User: The target is large ribosomal subunit protein uL29 from Aeropyrum. What kind of site does it offer my minibinder?

Target sequence: MGKFKMRSKDLRGMSVEELEKTLRELRIKLMGLRYKAKVGLLENPGELREARRNVARILTVLREKREGEKA

Starting binder: SKEERKASKELYDELDELLDKIDDAKDNEIEDLIKEQQKIAEKLMKARGILSPEAFADYFEAAELAMDVLMEMYAEAKARQ

Advisor: The site is mostly helical and rich in arginine, and the binder meets it with its first and third helices. All structures and changes in binding here are predicted, not measured. Each trial modifies the best design so far, the incumbent, and its replacements carry forward only if the design improves.

User: Do Y59->W, E61->F and L65->E raise, lower or preserve binding?

Advisor: They lower predicted binding sharply. In the incumbent, binder Y59 rests on target R63, E61 pairs with target R27, and L65 lies against target R52, V55 and A56. The variant has no reliable pose, but losing a salt bridge and putting charge on a nonpolar patch are plausible costs.

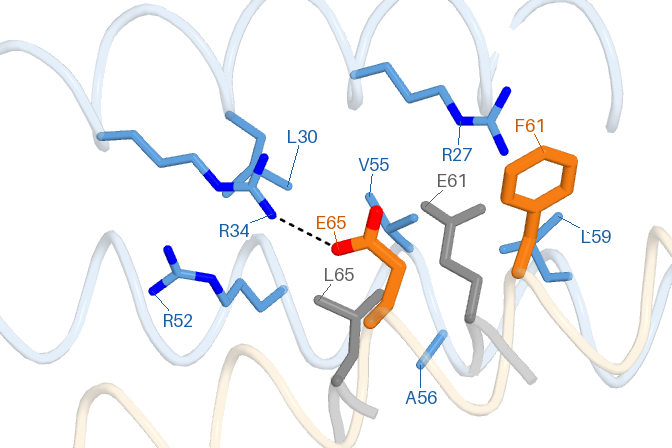
L65->E and E61->F near target R27, V55 and A56, with old side chains gray, new ones orange and target residues blue. Throughout, dashed lines are the polar contacts of just the one model drawn; the text counts only contacts that most of the models share.

User: Is binding increased, decreased or unchanged by E54->K and E76->N?

Advisor: Greatly decreased, by prediction. Binder position 54 goes from grazing target R63 to holding a positive charge near target R66. Neutral N76 gives up the salt bridge to target R49. Both changes seem ill suited to such a basic surface.

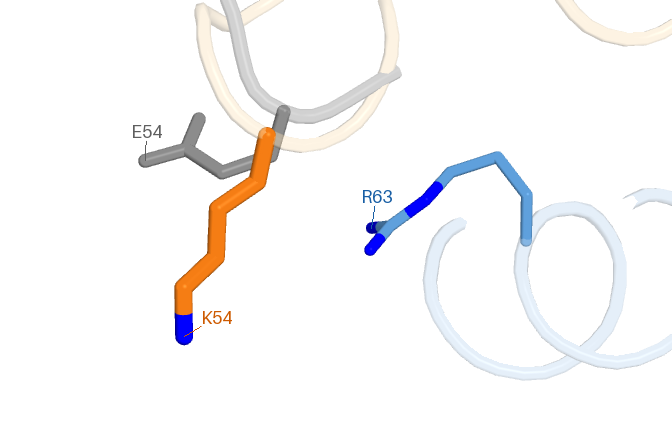
E54->K beside target R63.

User: Following D20->N, E61->L and D68->Y, how does the binder compare with the incumbent?

Advisor: It is predicted to bind worse. Binder N20 trades a salt bridge to target R57 for a hydrogen bond, L61 keeps target L59 but loses R27, and Y68 touches target R52 as the aspartate does. Removing acids probably weakens the attraction to these arginines.

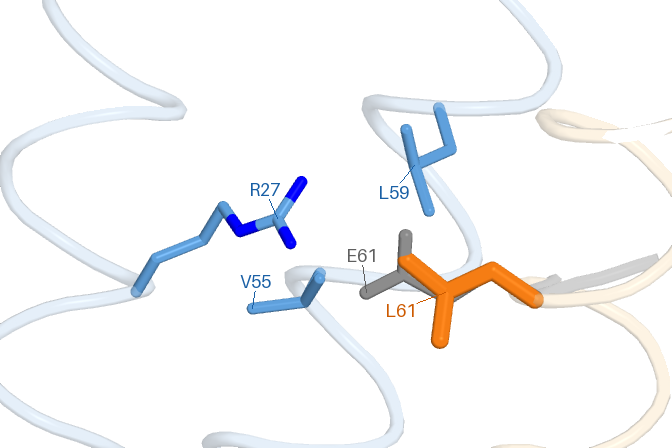
E61->L with target R27, V55 and L59.

User: Does it bind better with D23->G and V69->Q?

Advisor: No, far worse in the model. Glycine has no side chain to maintain binder D23's salt bridges to target R53 and R57, and it can destabilize a helix. Binder Q69 keeps valine's contact with target R49 but loses R52 and R53.

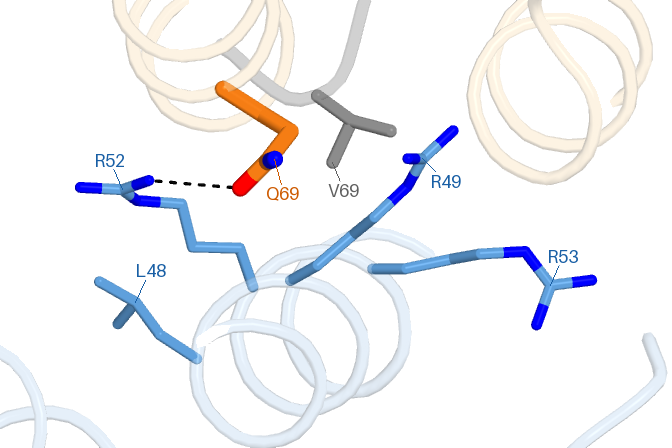
V69->Q with target R49, R52 and R53.

User: Would D23->E and A62->N be a step backward?

Advisor: Yes, predicted binding worsens greatly. No dependable pose emerges, so any reason is tentative. A longer acid may fit target R53 and R57 poorly, while asparagine puts a polar group where binder A62 meets the methyl of target A56.

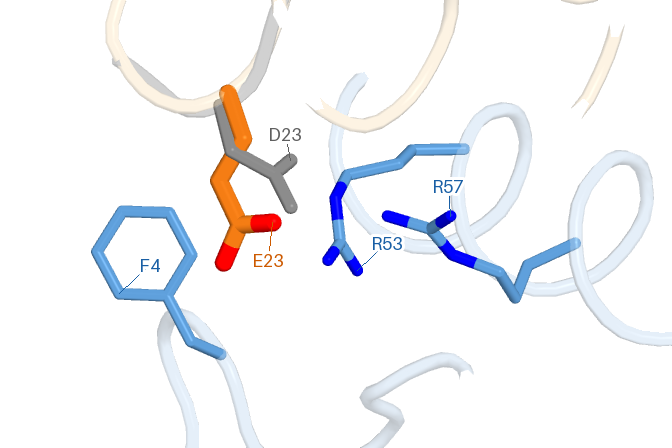
D23->E laid onto the earlier design's pose, near target R53 and R57.

User: Would D23->A, M73->V and E76->P tighten or loosen the grip?

Advisor: Loosen it considerably, the prediction says. The pose is uncertain, but the binder loses the acids that pair with target R53, R57 and R49, and the methionine that lies against R49. Proline may also disturb the third helix.

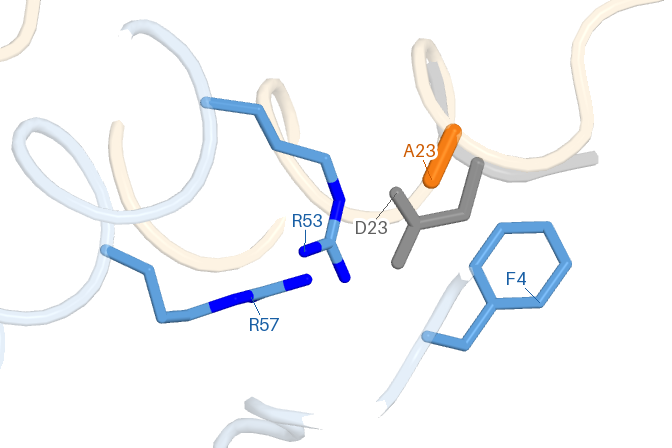
D23->A overlaid on the earlier design's pose, near target F4, R53 and R57.

User: Do Y12->R and D16->E raise, lower or preserve binding?

Advisor: They raise predicted binding, giving a new incumbent. Binder R12 gives up tyrosine's contacts with target R12 and V61, stays against T60 and E64, and gains a salt bridge to E67. Binder E16 keeps the bridge to target R12, loses target S8 and R57, and sits near acidic E64. Binder S8 also gains a hydrogen bond to target E67, so engaging that acid may explain the benefit.

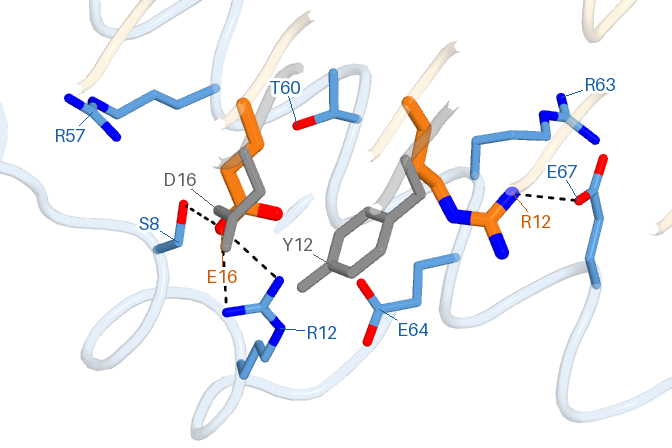
Y12->R and D16->E with target R12, T60, E64 and E67.

User: How would you classify the effect of L19->Y, E54->L and L65->A on binding?

Advisor: As a large predicted decrease. The model cannot place this variant reliably. Tyrosine may crowd the spot where binder L19 meets target A56 and R57, and alanine probably underfills L65's patch. Binder E54 has little contact to lose.

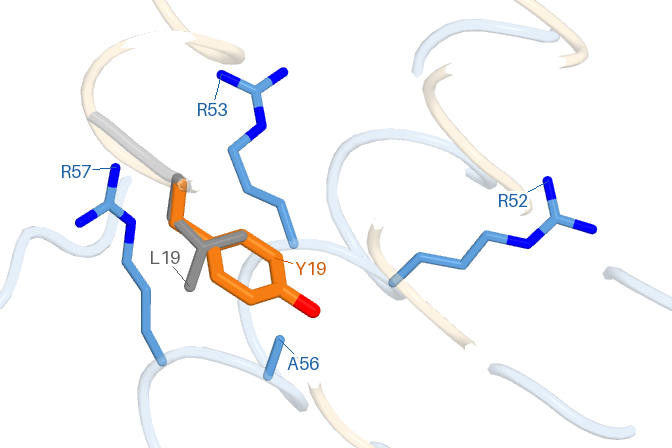
L19->Y laid onto the earlier design's pose, near target A56 and R57.

User: Following R12->H, E16->Q and A62->V, how does the binder compare?

Advisor: It is expected to bind far worse than the incumbent. Binder H12 and Q16 hydrogen-bond to target T60 and E64, but the salt bridges to target E67 and R12 disappear. Binder V62 reaches beyond target A56 to L59 and T60. The lost charge pairs may outweigh the additions, though no replacement is isolated.

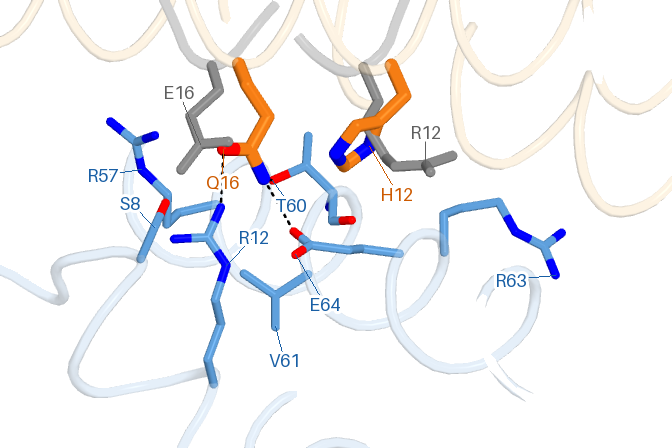
E16->Q and R12->H with target R12, T60 and E64.

User: Is binding better with Y59->V and L65->W?

Advisor: No, it is computed to be much worse. Binder V59 loses tyrosine's contact with target R63, while W65 reaches target L30 but leaves A56. Valine may be too short, and tryptophan the wrong shape for leucine's place.

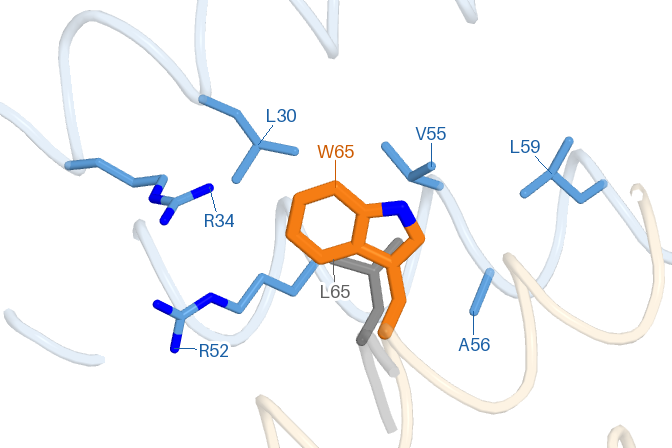
L65->W with target L30, R52, V55 and A56.

User: Would R5->P, R48->K and A62->V be a step backward?

Advisor: No, a predicted step forward, and all three join the incumbent. Binder positions 5 and 48 make no lasting target contact before or after. V62 adds target L59 to alanine's contact with A56, plausibly filling nonpolar space. Its share is uncertain, but this suggests that the earlier loss involving V62 owes more to H12 and Q16.

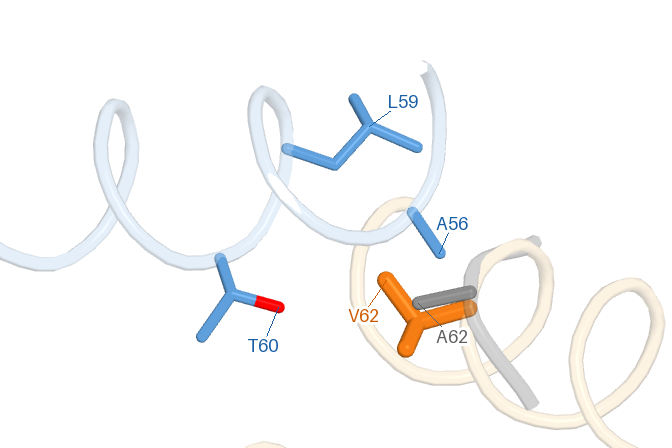
A62->V with target A56, L59 and T60.

User: Would F60->K, A66->L and E72->D tighten or loosen the grip?

Advisor: Tighten it, by prediction, and this becomes the incumbent. Binder L66 reaches target A56, which alanine does not, and D72 forms a salt bridge with target R49, which glutamate only brushes. Binder position 60 stays off the interface. Added nonpolar contact and a better placed acid may both help.

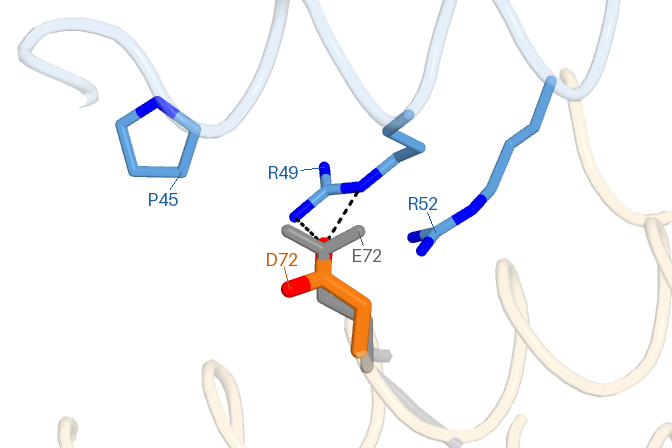
E72->D with target P45, R49 and R52.

User: Do R12->S, D20->E and V69->D raise, lower or preserve binding?

Advisor: They lower it in the model. Binder S12 loses the bridge to target E67, and E20 loses target R57 despite keeping its charge. Binder D69 pairs with target R53 but drops valine's contacts with R49 and R52, so the new bridge apparently does not cover the losses.

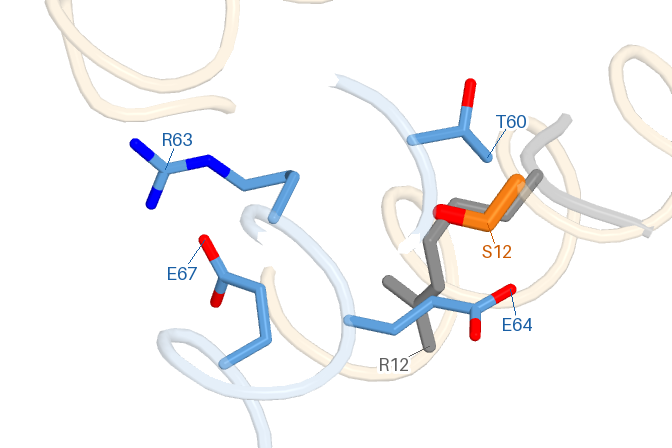
R12->S with target T60, E64 and E67.

User: Is binding increased, decreased or unchanged by S8->E, R12->K and D20->E?

Advisor: Predicted binding is greatly decreased. Binder E8 pairs with target R63 but replaces a hydrogen bond to E67 with a likely repulsion. Binder K12 pairs with target E64 instead of E67 and approaches the positive target R12. Binder E20 again slips from target R57, suggesting that length matters there.

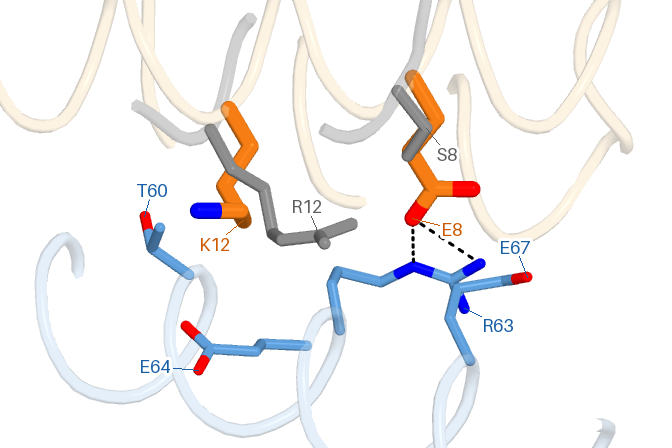
R12->K and S8->E with target R63, E64 and E67.

User: Following V62->Q, V69->Y and D72->Q, how does the binder compare with the incumbent?

Advisor: Its modelled binding is far worse. Binder Q62 hydrogen-bonds to target T60 but leaves A56, and Y69 loses target R52. Binder Q72 exchanges the salt bridge to target R49 for hydrogen bonds to R52 and the P45 backbone. These bonds seem poor substitutes for compact packing and charge pairing.

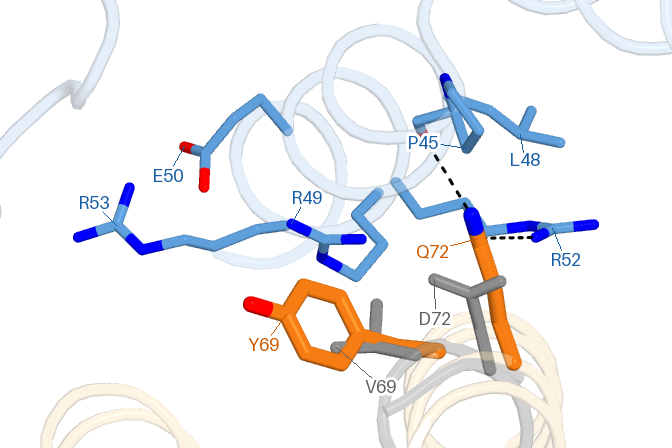
V69->Y and D72->Q with target P45, R49, R52 and R53.

User: Does it bind better with D23->H, E61->Q and E76->Q?

Advisor: No, the prediction is much worse. Binder H23 keeps target K5 but loses the bridges to R53 and R57. Q61 has a hydrogen bond in place of the bridge to target R27, and Q76 hardly reaches target R49. Together they suggest that polarity alone cannot replace negative charge.

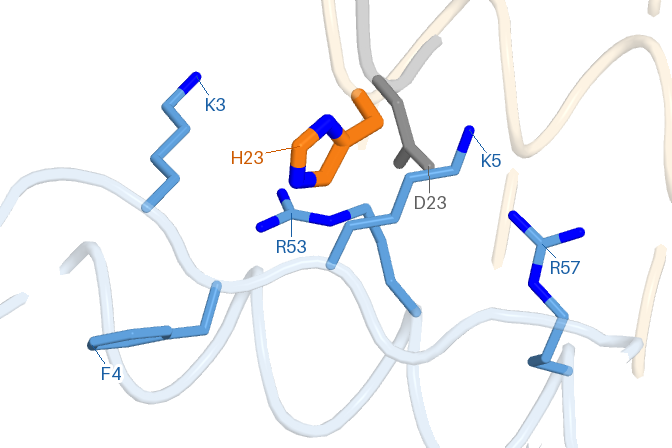
D23->H with target K5, R53 and R57.

User: Would S8->R, D20->Q and L65->N be a step backward?

Advisor: Yes, predicted binding falls steeply. Without a trustworthy pose, only the old contacts offer clues. Binder S8 bonds to target E67, D20 pairs with target R57, and L65 covers target V55 and A56, where a polar amide probably fits poorly.

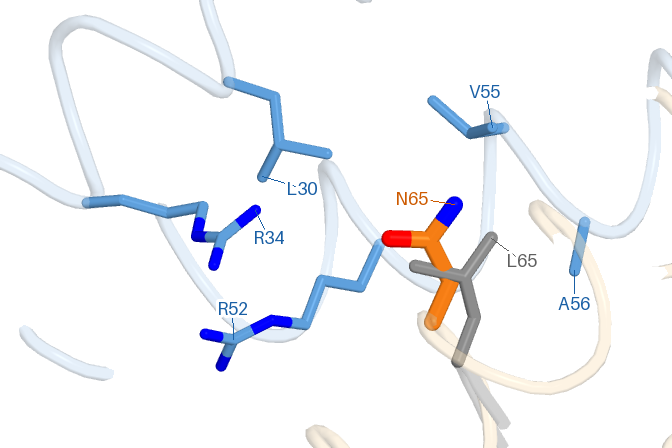
L65->N with target R52, V55 and A56.

User: Would R12->N, E16->S and V62->Y tighten or loosen the grip?

Advisor: Loosen it greatly, according to the model. The short, neutral binder N12 and S16 lose the bridges to target E67 and R12. Binder Y62 keeps valine's contacts and adds target T60, but binder D20 parts from target R57, perhaps because the ring shifts the fit.

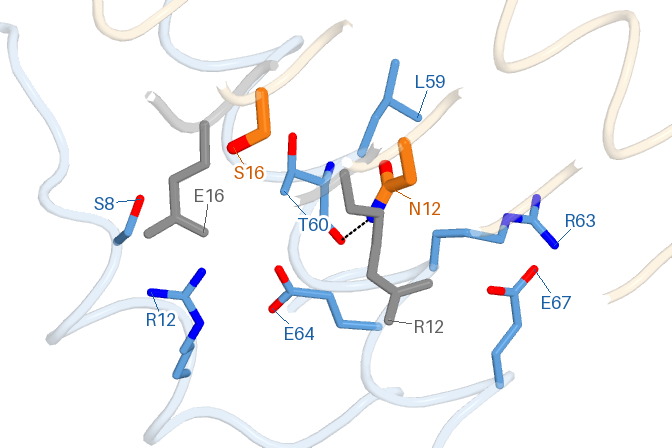
R12->N and E16->S with target R12, T60 and E67.

User: Do R12->K, E54->S and L65->I raise, lower or preserve binding?

Advisor: They lower predicted binding sharply. Binder K12 again swaps target E67 for E64 and nears target R12. Binder S54 gains hydrogen bonding to target R63, and I65 keeps leucine's partners. Elsewhere, binder L66 leaves target A56 and D68 loses its bridge to target R52, so even conservative replacements may unsettle the interface.

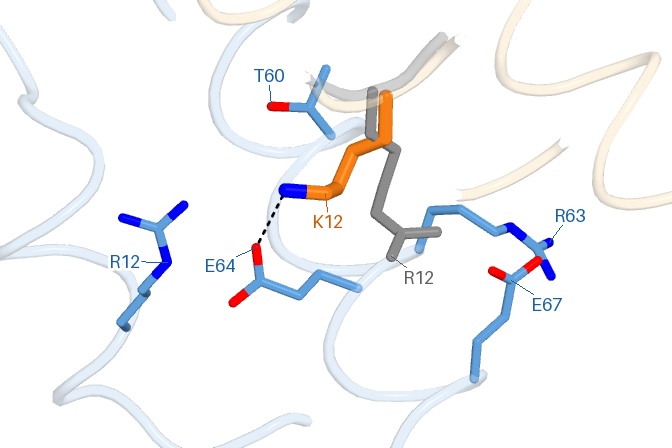
R12->K with target R12, E64 and E67.

User: Which design is best overall?

Advisor: The incumbent carrying R5->P, Y12->R, D16->E, R48->K, F60->K, A62->V, A66->L and E72->D. It is predicted to bind far better than the start, with a confidently modelled interface.

Final binder: SKEEPKASKELRDELEELLDKIDDAKDNEIEDLIKEQQKIAEKLMKAKGILSPEAFADYKEVAELLMDVLMDMYAEAKARQ

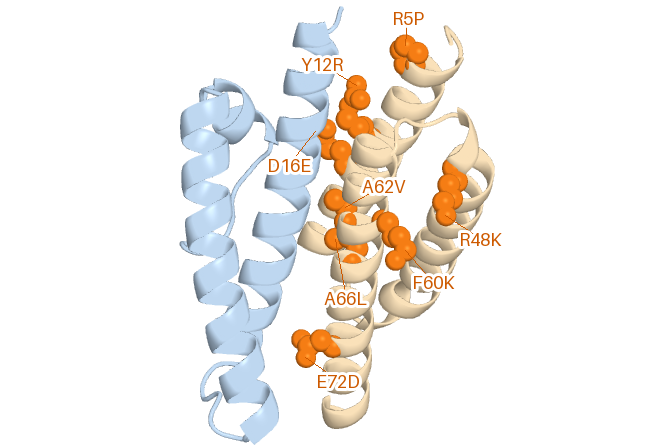
The final complex, with the target pale blue, the binder pale orange and side chains that differ from the start as orange spheres.

User: What does this target want from a binder?

Advisor: The predictions favor a nonpolar center ringed by acids, though the replacements come in groups and each position's role is an inference. Binder L19, V62, L65 and L66 gather around target A56, with V69 against target R49, R52 and R53, and Y59 on target R63. Medium-sized aliphatic side chains appear to suit the center.

Around it, the favored binder pairs E16 with target R12, D20 and D23 with target R57, D23 also with target R53, D58 with target R63, E61 with target R27, D68 with target R52, and D72 and E76 with target R49. At the site's acidic edge, binder R12 and S8 engage target E67.

The predictions disfavor designs that neutralize these acids, lengthen binder D20 or D23, replace binder R12 even with lysine or L65 even with isoleucine, or put polar or aromatic side chains at binder positions 62 and 69.